Questions on a nanobody against a blue copper protein

The target is a blue (type 1) copper domain-containing protein from Gemmatimonadota.
Target sequence: MRTIRHSAVLGALLLAAACGGGEPKEAAKPEQAAQPAATGAVIEVIATTDDKGNYFEPKEITAKPGDVLRFKLVTGVHNVDFLPDSNPGKTGLPPASAFLQLPGQTIDIPLTFGEGDFYFQCDPHALLGMKGKVHVKK
Starting nanobody, the first current lead: QVQLQESGGGLVQAGGSLRLSCAASGTFSGISLMGWYRQAPGKERELVAGITRGGRTFYADSVKSRFTISRDNAKNTVYLQMNSLKPEDTAVYYCAARDARDADLDYWGQGTQVTVSS

Predicted starting complex, target first:
């Protein structure tokens, strides 16, 4: 009585180490490095550390396609990462940036990956609250 | 909701090793970013090591090459192998994790003491 288990099928999915021509999409990488200079407005976002902690300012940005986010280091050591896990369904995001280490250093992120709401963080400080969002709308 | 439980802390002599574990209880793939942070008395909490779901790692300069972070996504567990321990590694070590579906929701463990005697 009772106990009917249908063993889930264990399909023969592994056919083949089929790298069938598909892997290369990794190379479809962030277009930012290969594109002409930005054509829109430049929006400065500071990255800093002070007695309030580690943070971006502003933390929330509204921008248009083609604008450029210019992340500028004030103090501390920070990077910018549009972490894919926190941007589900988005494509064309830039890879995690190198670390800004000298005051006044900048990293420019052209907003060329479409309209939508995008999350970014400083990797070592994200779990300490160093994160932001950009809303890209025409 | 996710709960984080650290284990593996303790007292060890300089030059020794410890392995910390942090097990998350709750949802399956409810965790994206995980990391270890530490706080010594009178100091701010600082990064030790972090690891993304995809396995990319990052470390504080002070522990690079001595500590290794890893994770077992099937067990929702993150590990910190700490080698060549120094007295300045003495701190409470905290596990932290981010919800996979809400980047504004982070979880913290209660911490585990690591004491490195000279």
């Amino acid at each position: 009585m009772r106990t009917i288990r249908h063993s889930a099928v264990l399909g023969a999915l592994l056919l083949a180490a089929a790298c069938g021509g598909g892997e290369p999409k990794e190379a479809a990488k962030p277009e930012q490095a290969a594109q002409p200079a930005a054509t829109g407005a430049v929006i400065e976002v500071i990255a800093t550390t002070d007695d309030k902690g580690n943070y971006f300012e502003p933390k929330e940005i509204t921008a248009k396609p083609g604008d450029v986010l210019r992340f500028k280091l004030v103090t501390g050591v920070h990077n910018v990462d549009f972490l894919p896990d926190s941007n589900p369904g988005k494509t064309g995001l830039p890879p995690a940036s190198a670390f800004l280490q000298l005051p006044g250093q900048t990293i420019d992120i052209p907003l060329t990956f479409g309209e939508g709401d995008f999350y970014f963080q400083c990797d070592p400080h994200a779990l300490l609250g160093m994160k932001g969002k950009v809303h890209v709308k025409k | 909701q996710v709960q984080l439980q650290e284990s593996g802390g303790g007292l060890v002599q300089a030059g020794g090793s410890l392995r910390l574990s942090c097990a998350a209880s709750g949802t399956f793939s409810g965790i994206s970013l995980m990391g270890w942070y530490r706080q010594a008395p009178g100091k701010e909490r600082e990064l030790v090591a972090g690891i993304t779901r995809g396995g990319r790692t990052f470390y504080a300069d002070s522990v690079k090459s001595r500590f290794t972070i890893s994770r077992d996504n099937a067990k929702n567990t993150v590990y910190l192998q700490m080698n060549s321990l120094k007295p300045e590694d003495t701190a409470v070590y905290y596990c932290a994790a981010r919800d996979a579906r809400d980047a504004d929701l982070d979880y913290w463990g209660q911490g585990t003491q690591v004491t490195v005697s000279s």
Every structure and every verdict on binding here is computed, not measured at the bench. Residues are numbered sequentially along each chain.

1. Problem: Take the starting nanobody and make three mutations: asparagine in place of Gly30 (CDR1), isoleucine in place of Phe58 (CDR2) and valine in place of Ala103 (CDR3). Gly30 has no steady contact. Phe58 lies against the target's Asp123 and Pro124. Ala103 touches the target's Tyr119, and its backbone hydrogen-bonds to Lys131. What is the effect on binding?
Solution: Neutral, by prediction; the current lead stays. Ile58 moves to the target's Phe99, while Val103 keeps its old contacts and adds Ser86. Perhaps the gain at 103 offsets the loss at 58.

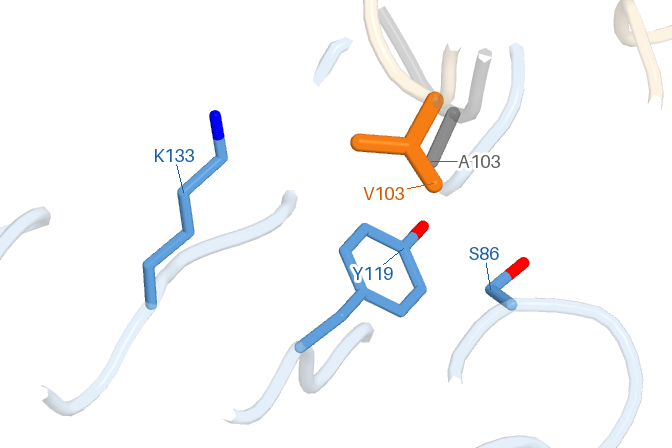
Valine in place of Ala103 (old side chain gray, new orange), near the target's Ser86, Tyr119 and Lys133 (blue). Dashes in these pictures mark polar contacts in a single prediction; the discussion ignores those that don't recur across predictions.

2. Problem: Now try proline in place of Arg53 and asparagine in place of Phe58, both in CDR2, with lysine in place of Arg98 in CDR3. Arg53 only grazes the target's Asp85, and Phe58 covers Asp123 and Pro124. Arg98 hydrogen-bonds to Tyr119, Gln121 and the backbone of Ala126, though it sits near the like-charged Lys131. What would you expect this to do to the strength of binding?
Solution: Probably weaken it, and by a lot; the lead is unchanged. Asn58 keeps only Pro124. Lys98 touches Tyr119 and hydrogen-bonds to Ser86. One likely reason is that lysine keeps the positive charge but gives up arginine's hydrogen bonds.

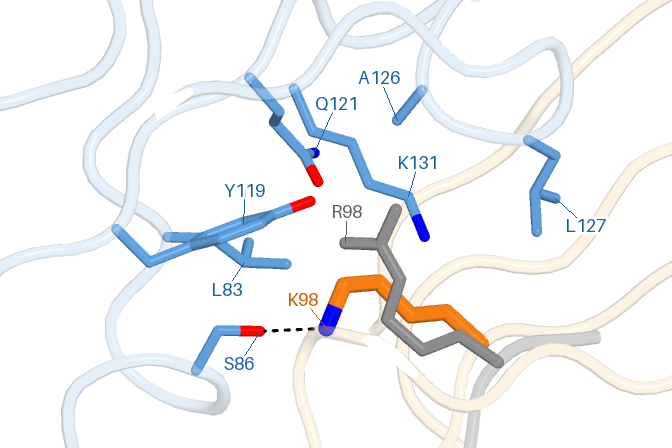
Lysine in place of Arg98, with the target's Leu83, Ser86, Tyr119, Gln121, Ala126, Leu127 and Lys131.

3. Problem: Here are lysine in place of Gly54 and tyrosine in place of Arg56, both in CDR2, and aspartate in place of Ala103 in CDR3. Gly54 brushes the target's Asp85. Arg56 forms salt bridges with Asp81 and Asp123. Ala103 touches Tyr119 and hydrogen-bonds to Lys131 through its backbone. Does this improve the affinity of the binder?
Solution: No, predicted affinity drops sharply, and the lead stands. Asp103 even gains a salt bridge with the target's Lys133. Tyr56 hydrogen-bonds to Asp123 and touches Ala96, but it has no positive charge to offer two acids, which may be the main loss.

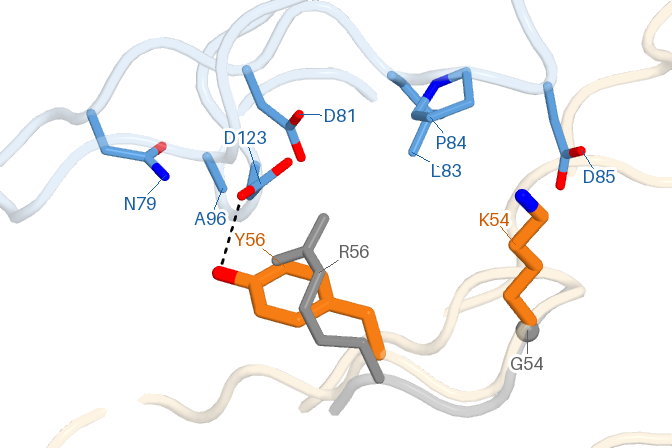
Tyrosine in place of Arg56 and lysine in place of Gly54, with the target's Asn79, Asp81, Leu83, Pro84, Asp85, Ala96 and Asp123.

4. Problem: Three mutations fall in CDR1: tyrosine in place of Ser32, tryptophan in place of Met34 and leucine in place of Gly35. A fourth, histidine in place of Arg53, is in CDR2. Ser32 rests on the target's Asp85, which Arg53 grazes; Met34 and Gly35 just reach Leu127. True or false: this strengthens binding.
Solution: False; binding is predicted to get much weaker, and the lead is kept. Tyr32 finds Asp81 and Asp123, and Leu35 finds Pro124, but the whole pose shifts and the unmutated Arg56 loses both salt bridges. Added bulk in CDR1 probably forces the move.

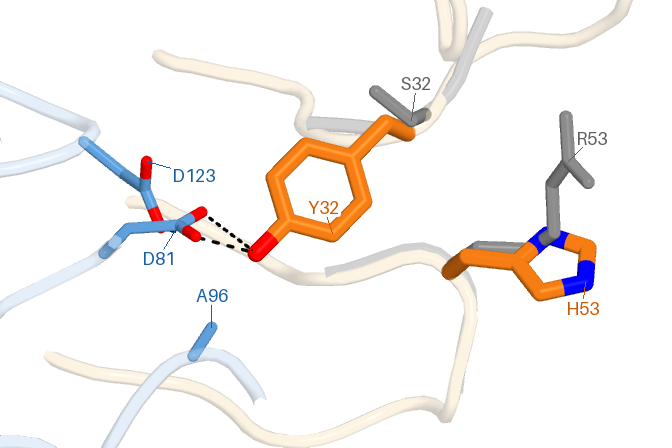
Tyrosine in place of Ser32 and histidine in place of Arg53, the old binder laid onto the new pose, with the target's Asp81, Ala96 and Asp123.

5. Problem: Isoleucine in place of Phe58 and valine in place of Ala103 return, now with phenylalanine in place of Thr52 in CDR2. Thr52 touches the target's Leu83, Phe58 covers Asp123 and Pro124, and Ala103 has Tyr119 and its backbone bond to Lys131. Should we worry that this wrecks binding?
Solution: No, it is predicted to improve it, and all three mutations carry forward into a new current lead. Phe52 reaches both Leu83 and Asp123, Ile58 keeps Asp123, and Val103 adds Ser86. Since the other two changes made no difference alongside Asn30 in variant 1, the larger, greasier Phe52 is the likelier source of the gain, though not a proven one.

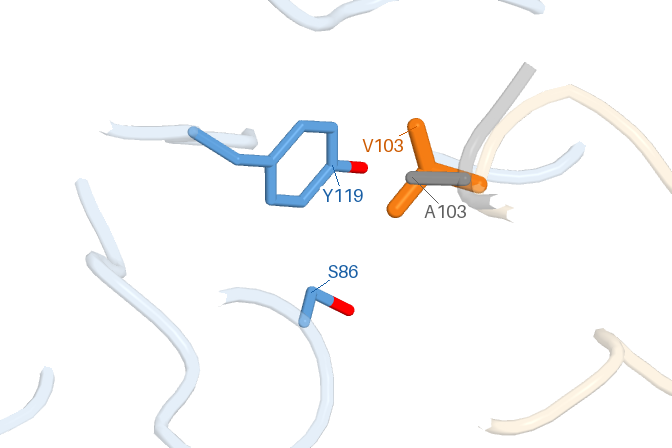
Valine in place of Ala103, with the target's Ser86 and Tyr119.

6. Problem: On this new lead, consider lysine in place of Arg56 (CDR2), serine in place of Ala96 and phenylalanine in place of Ala100 (both CDR3). Arg56 holds its salt bridges with the target's Asp81 and Asp123. Ala96 grazes Leu127, and Ala100 grazes Asp85. Good idea or bad idea?
Solution: Bad idea; predicted binding falls a long way, and the lead stays. The model settles on no reliable placement, so there are no new contacts to read, and nothing shows which mutation is at fault.

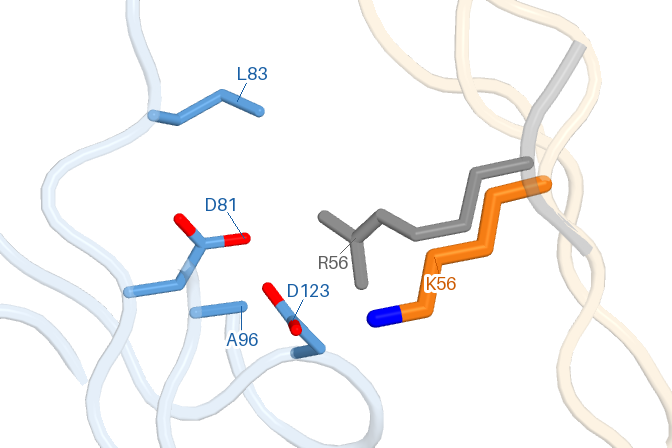
Lysine in place of Arg56, with the target's Asp81, Leu83, Ala96 and Asp123.

7. Problem: Next come isoleucine in place of Leu33 (CDR1), and valine in place of Arg98 and glutamine in place of Val103 (CDR3). Leu33 packs against the target's Leu127. Arg98 has its hydrogen bonds to Tyr119, Gln121 and Ala126, and also touches Leu127. Val103 touches Ser86 and Tyr119. What is the effect?
Solution: Negative, and strongly so by prediction; the lead is unchanged. Gln103 keeps its neighbors and adds a hydrogen bond to the backbone of Ser86, and Val98 still meets Leu127. Ile33, however, has no steady contact, and that lost greasy contact may be part of the cost.

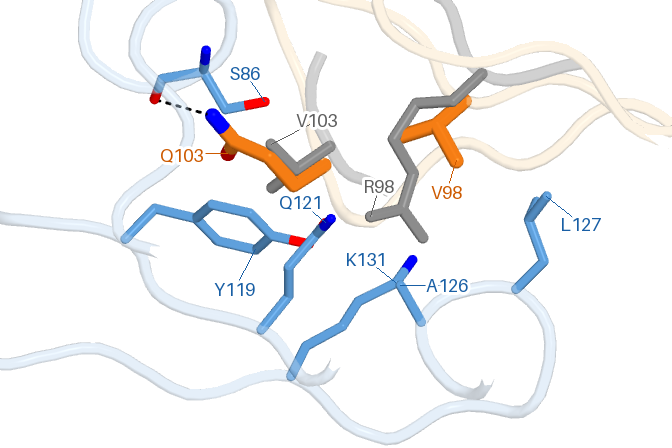
Glutamine in place of Val103 and valine in place of Arg98, with the target's Ser86, Tyr119, Gln121, Ala126, Leu127 and Lys131.

8. Problem: Put methionine in place of Phe52 and lysine in place of Ile58, both in CDR2, and tryptophan in place of Arg98 in CDR3. Phe52 covers the target's Leu83 and Asp123, Ile58 touches Asp123, and Arg98 bonds to Tyr119, Gln121 and Ala126. What would you expect?
Solution: Probably much weaker binding, so the lead stays. The predicted complex is too uncertain to yield contacts, and the cause can't be assigned to any one of the three.

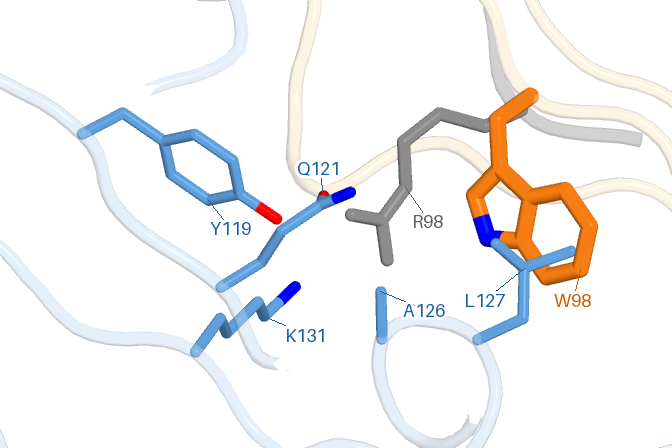
Tryptophan in place of Arg98, the variant laid onto the earlier pose, with the target's Tyr119, Gln121, Ala126, Leu127 and Lys131.

9. Problem: This variant has leucine in place of Phe52 and lysine in place of Arg56 in CDR2, plus lysine in place of Ala97 in CDR3. Phe52 covers the target's Leu83 and Asp123, Arg56 pairs with Asp81 and Asp123, and Ala97 grazes Leu127. Does affinity improve?
Solution: No, it is predicted to drop severely, and the lead holds. The pose shifts: Leu52 touches Phe99 and Asp123, while Lys56 touches nothing steadily. The unmutated Arg53 picks up a salt bridge with Asp81, yet losing Arg56's two pairings plausibly costs more.

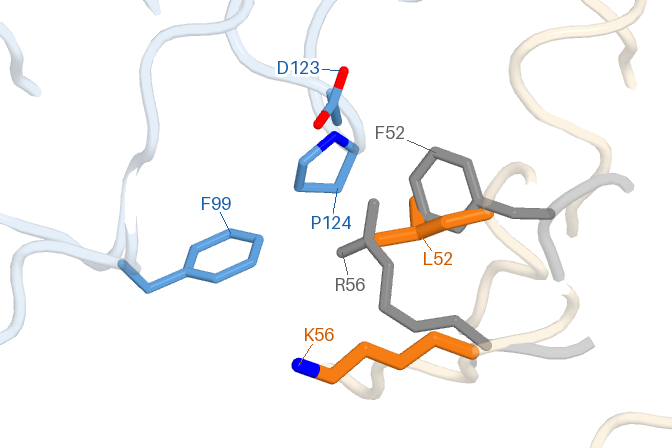
Leucine in place of Phe52 and lysine in place of Arg56, the old binder laid onto the new pose, with the target's Phe99, Asp123 and Pro124.

10. Problem: Lysine again replaces Arg56, now with glycine in place of Ala97 and glutamate in place of Asp104, both in CDR3. Arg56 pairs with the target's Asp81 and Asp123, Ala97 grazes Leu127, and Asp104 has a salt bridge with Lys131. True or false: binding gets stronger.
Solution: False; it is predicted to be far weaker, and the lead remains. Glu104 keeps its salt bridge and Gly97 still grazes Leu127. Lys56 only skims Ala96 and Asp123, so the missing salt bridges at 56 are the likeliest reason.

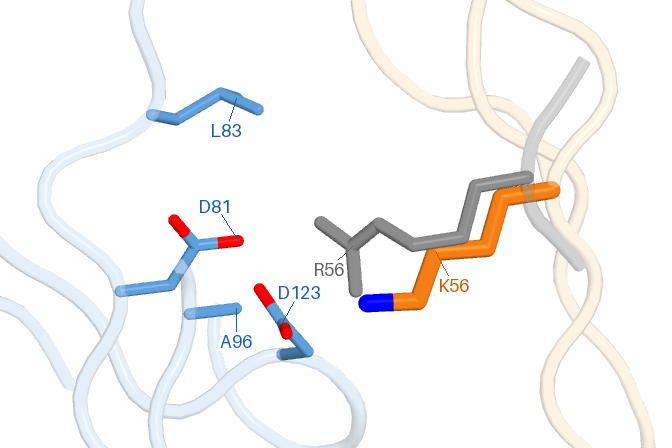
Lysine in place of Arg56, with the target's Asp81, Leu83, Ala96 and Asp123.

11. Problem: Four mutations this time: tyrosine in place of Phe52, lysine in place of Arg56, tyrosine in place of Arg98 and glutamate in place of Asp104. The old residues cover the target's Leu83 and Asp123 (Phe52), pair with Asp81 and Asp123 (Arg56), bond to Tyr119, Gln121 and Ala126 (Arg98) and pair with Lys131 (Asp104). Is there cause for worry?
Solution: Yes, binding is predicted to worsen greatly, and the lead is kept. No dependable pose emerges, so the contacts can't say which change matters most.

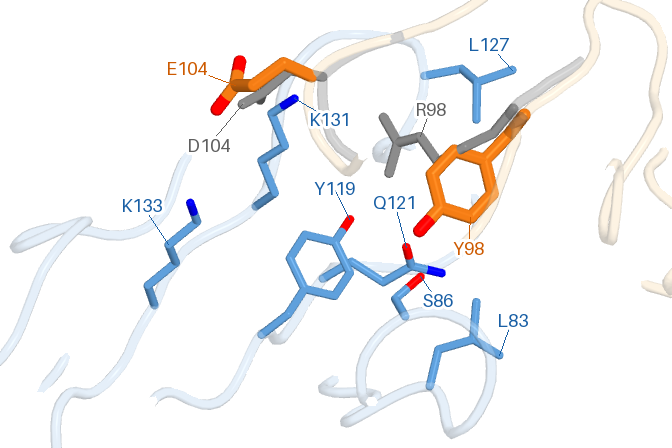
Tyrosine in place of Arg98 and glutamate in place of Asp104, the variant laid onto the earlier pose, with the target's Leu83, Ser86, Tyr119, Gln121, Leu127, Lys131 and Lys133.

12. Problem: Try asparagine in place of Gly30 (CDR1), with leucine in place of Arg98 and glycine in place of Ala100 (CDR3). Gly30 touches nothing steadily. Arg98 bonds to the target's Tyr119, Gln121 and Ala126, close to Lys131, and Ala100 grazes Asp85. Good idea or bad?
Solution: Good idea; predicted affinity rises, and all three mutations join the current lead. Leu98 gives up the hydrogen bonds but keeps Leu127, and Gly100 makes a backbone hydrogen bond to Ser86. Removing a positive charge from beside Lys131 may help, though Val98 did the same amid other changes in variant 7 and fared badly.

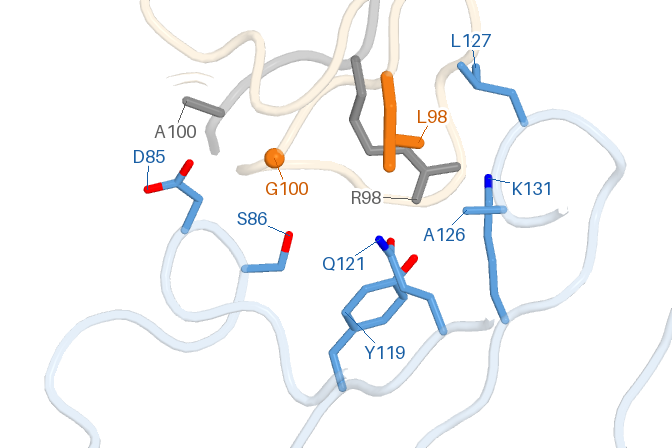
Leucine in place of Arg98 and glycine in place of Ala100, with the target's Asp85, Ser86, Tyr119, Gln121, Ala126, Leu127 and Lys131.

13. Problem: On the new lead, place leucine for Arg53 (CDR2), and isoleucine for Leu98, glycine for Val103 and leucine for Asp106 (CDR3). Arg53 has a salt bridge with the target's Asp85, and Asp106 has one with Lys131. Leu98 packs against Leu127, and Val103 against Tyr119. What is the effect?
Solution: Negative, with a large predicted loss; the lead stays. No trustworthy pose remains to examine. Removing two charged partners at once may contribute, but that is a guess from the old contacts.

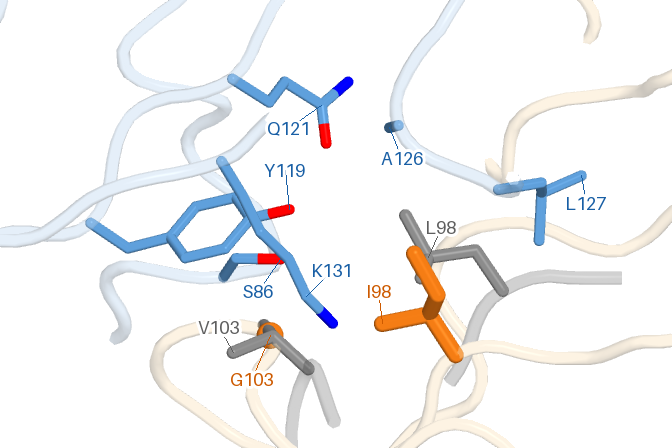
Isoleucine in place of Leu98 and glycine in place of Val103, with the target's Ser86, Tyr119, Gln121, Ala126, Leu127 and Lys131.

14. Problem: Now threonine replaces Phe52 (CDR2), while arginine replaces Leu98, threonine replaces Asp102 and glycine replaces Val103 (CDR3). Phe52 covers the target's Leu83 and Asp123, Leu98 meets Leu127, Asp102 has no steady contact, and Val103 touches Tyr119. What would you expect?
Solution: Probably far weaker binding; the lead is unchanged. Thr52 keeps Leu83 only, Gly103 barely reaches Lys131, and Arg98 regains a hydrogen bond to Tyr119 but again sits near Lys131. Smaller side chains at 52 and 103 leave less contact, a likely part of the loss.

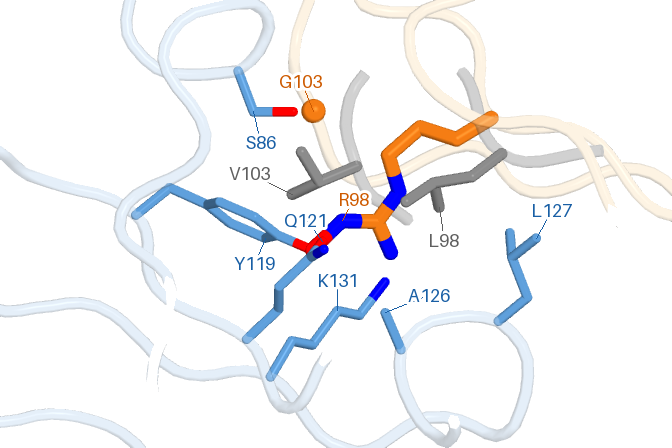
Arginine in place of Leu98 and glycine in place of Val103, with the target's Ser86, Tyr119, Gln121, Ala126, Leu127 and Lys131.

15. Problem: Consider histidine in place of Arg53 and tyrosine in place of Ile58 in CDR2, and serine in place of Asp106 in CDR3. Arg53 pairs with the target's Asp85, Ile58 touches Asp123, and Asp106 packs on Leu127 and pairs with Lys131. Is affinity improved?
Solution: No, it is predicted to fall steeply, and the lead stands. Tyr58 finds Phe99 and Pro124, but His53 and Ser106 only graze their old neighbors. The loss of two salt bridges is a reasonable explanation.

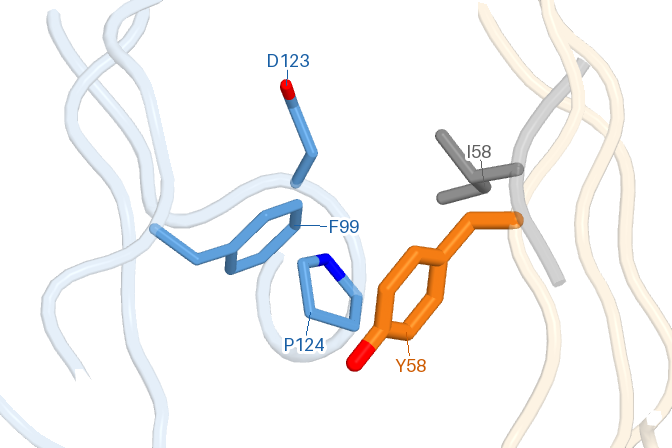
Tyrosine in place of Ile58, with the target's Phe99, Asp123 and Pro124.

16. Problem: All three mutations are in CDR3: glycine in place of Leu98, aspartate in place of Gly100 and threonine in place of Asp106. Leu98 packs on the target's Leu127, Gly100's backbone bonds to Ser86, and Asp106 meets Leu127 and pairs with Lys131. True or false: binding is strengthened.
Solution: False; a much weaker complex is predicted, and the lead stays. Gly98 hardly reaches Leu127, and Thr106 touches it but cannot pair with Lys131. Asp100 now lies against Asp85, where two like charges probably sit poorly.

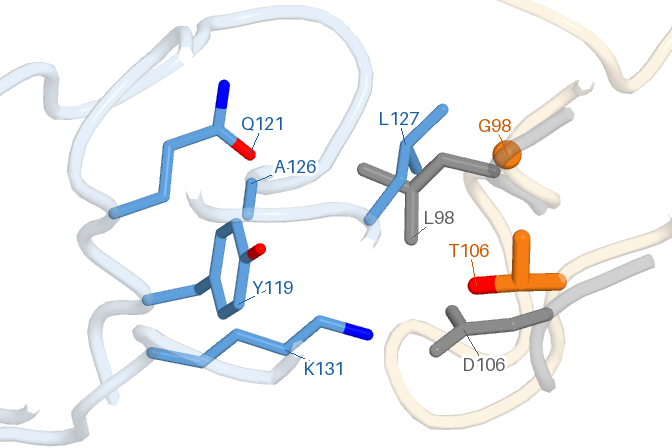
Glycine in place of Leu98 and threonine in place of Asp106, with the target's Tyr119, Gln121, Ala126, Leu127 and Lys131.

17. Problem: Take threonine in place of Phe28, phenylalanine in place of Leu33 and threonine in place of Met34, all in CDR1, with serine in place of Gly54 in CDR2. Only Leu33 has a steady contact, with the target's Leu127. Should we fear for binding?
Solution: No, it is predicted to get better, and all four mutations enter the current lead. Phe33 stays on Leu127, and the unmutated Ile58 and Leu98 add contacts with Pro124 and Ala126. A larger greasy ring at 33 may help, but the other three changes came with it and can't be ruled out.

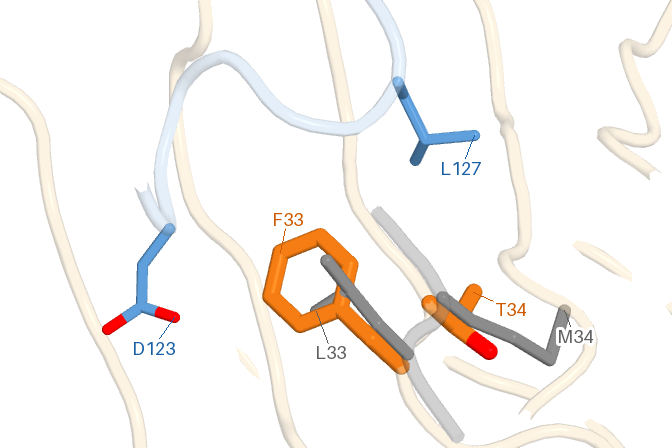
Phenylalanine in place of Leu33 and threonine in place of Met34, with the target's Asp123 and Leu127.

18. Problem: Last, asparagine in place of Ser32 (CDR1), leucine in place of Phe52 (CDR2) and serine in place of Ala96 (CDR3). Ser32 rests on the target's Asp85, Phe52 covers Leu83 and Asp123, and Ala96 packs on Leu127. Good idea or bad idea?
Solution: Bad idea; predicted binding drops heavily, and the lead is kept. The model gives no firm pose, so the contacts leave the cause open.

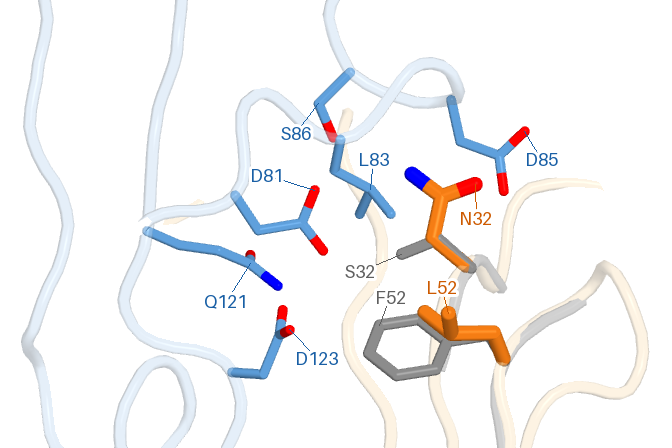
Leucine in place of Phe52 and asparagine in place of Ser32, the variant laid onto the earlier pose, with the target's Asp81, Leu83, Asp85, Ser86, Gln121 and Asp123.

The best design overall is therefore the lead from variant 17, predicted to bind far better than the starting nanobody. It combines the mutations from variants 5, 12 and 17.
Best design: QVQLQESGGGLVQAGGSLRLSCAASGTTSNISFTGWYRQAPGKERELVAGIFRSGRTIYADSVKSRFTISRDNAKNTVYLQMNSLKPEDTAVYYCAALDGRDVDLDYWGQGTQVTVSS

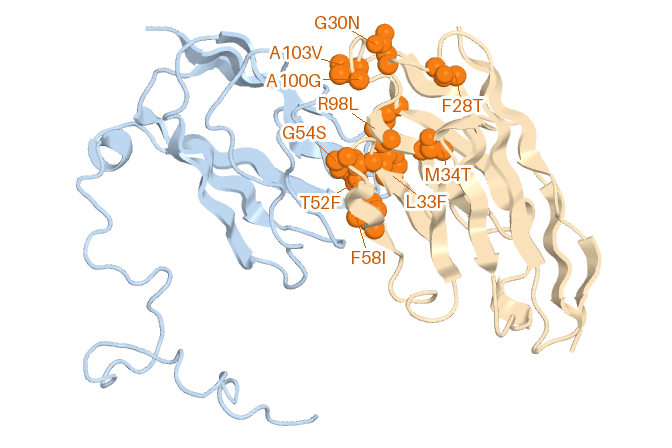
The whole complex, target pale blue and binder pale orange, with side chains that differ from the start as orange spheres.

What does this target want from a binder? The predictions favor positive charge facing its acids. Arg56 pairs with Asp81 and Asp123, and every variant that replaced it, even with lysine, did far worse, always in company with other mutations. Arg53, facing Asp85, shows the same pattern.

They favor a greasy surface over Leu127: phenylalanine or leucine at 33, leucine at 98, and Ala96, beside the framework's Tyr37 and Trp108, which were never varied. At 52, phenylalanine covers Leu83 and Asp123; methionine, leucine, tyrosine and threonine there all belonged to losing sets. Isoleucine serves at 58 and valine at 103, next to Tyr119.

Near Lys131, they favor keeping the acid Asp106 and avoiding a positive charge at 98. Gly100 is best left small, with its backbone bonded to Ser86. Avoid crowding CDR1 at 32, 34 and 35 together. Because mutations always came in groups, treat each of these as a strong hint, not a settled rule.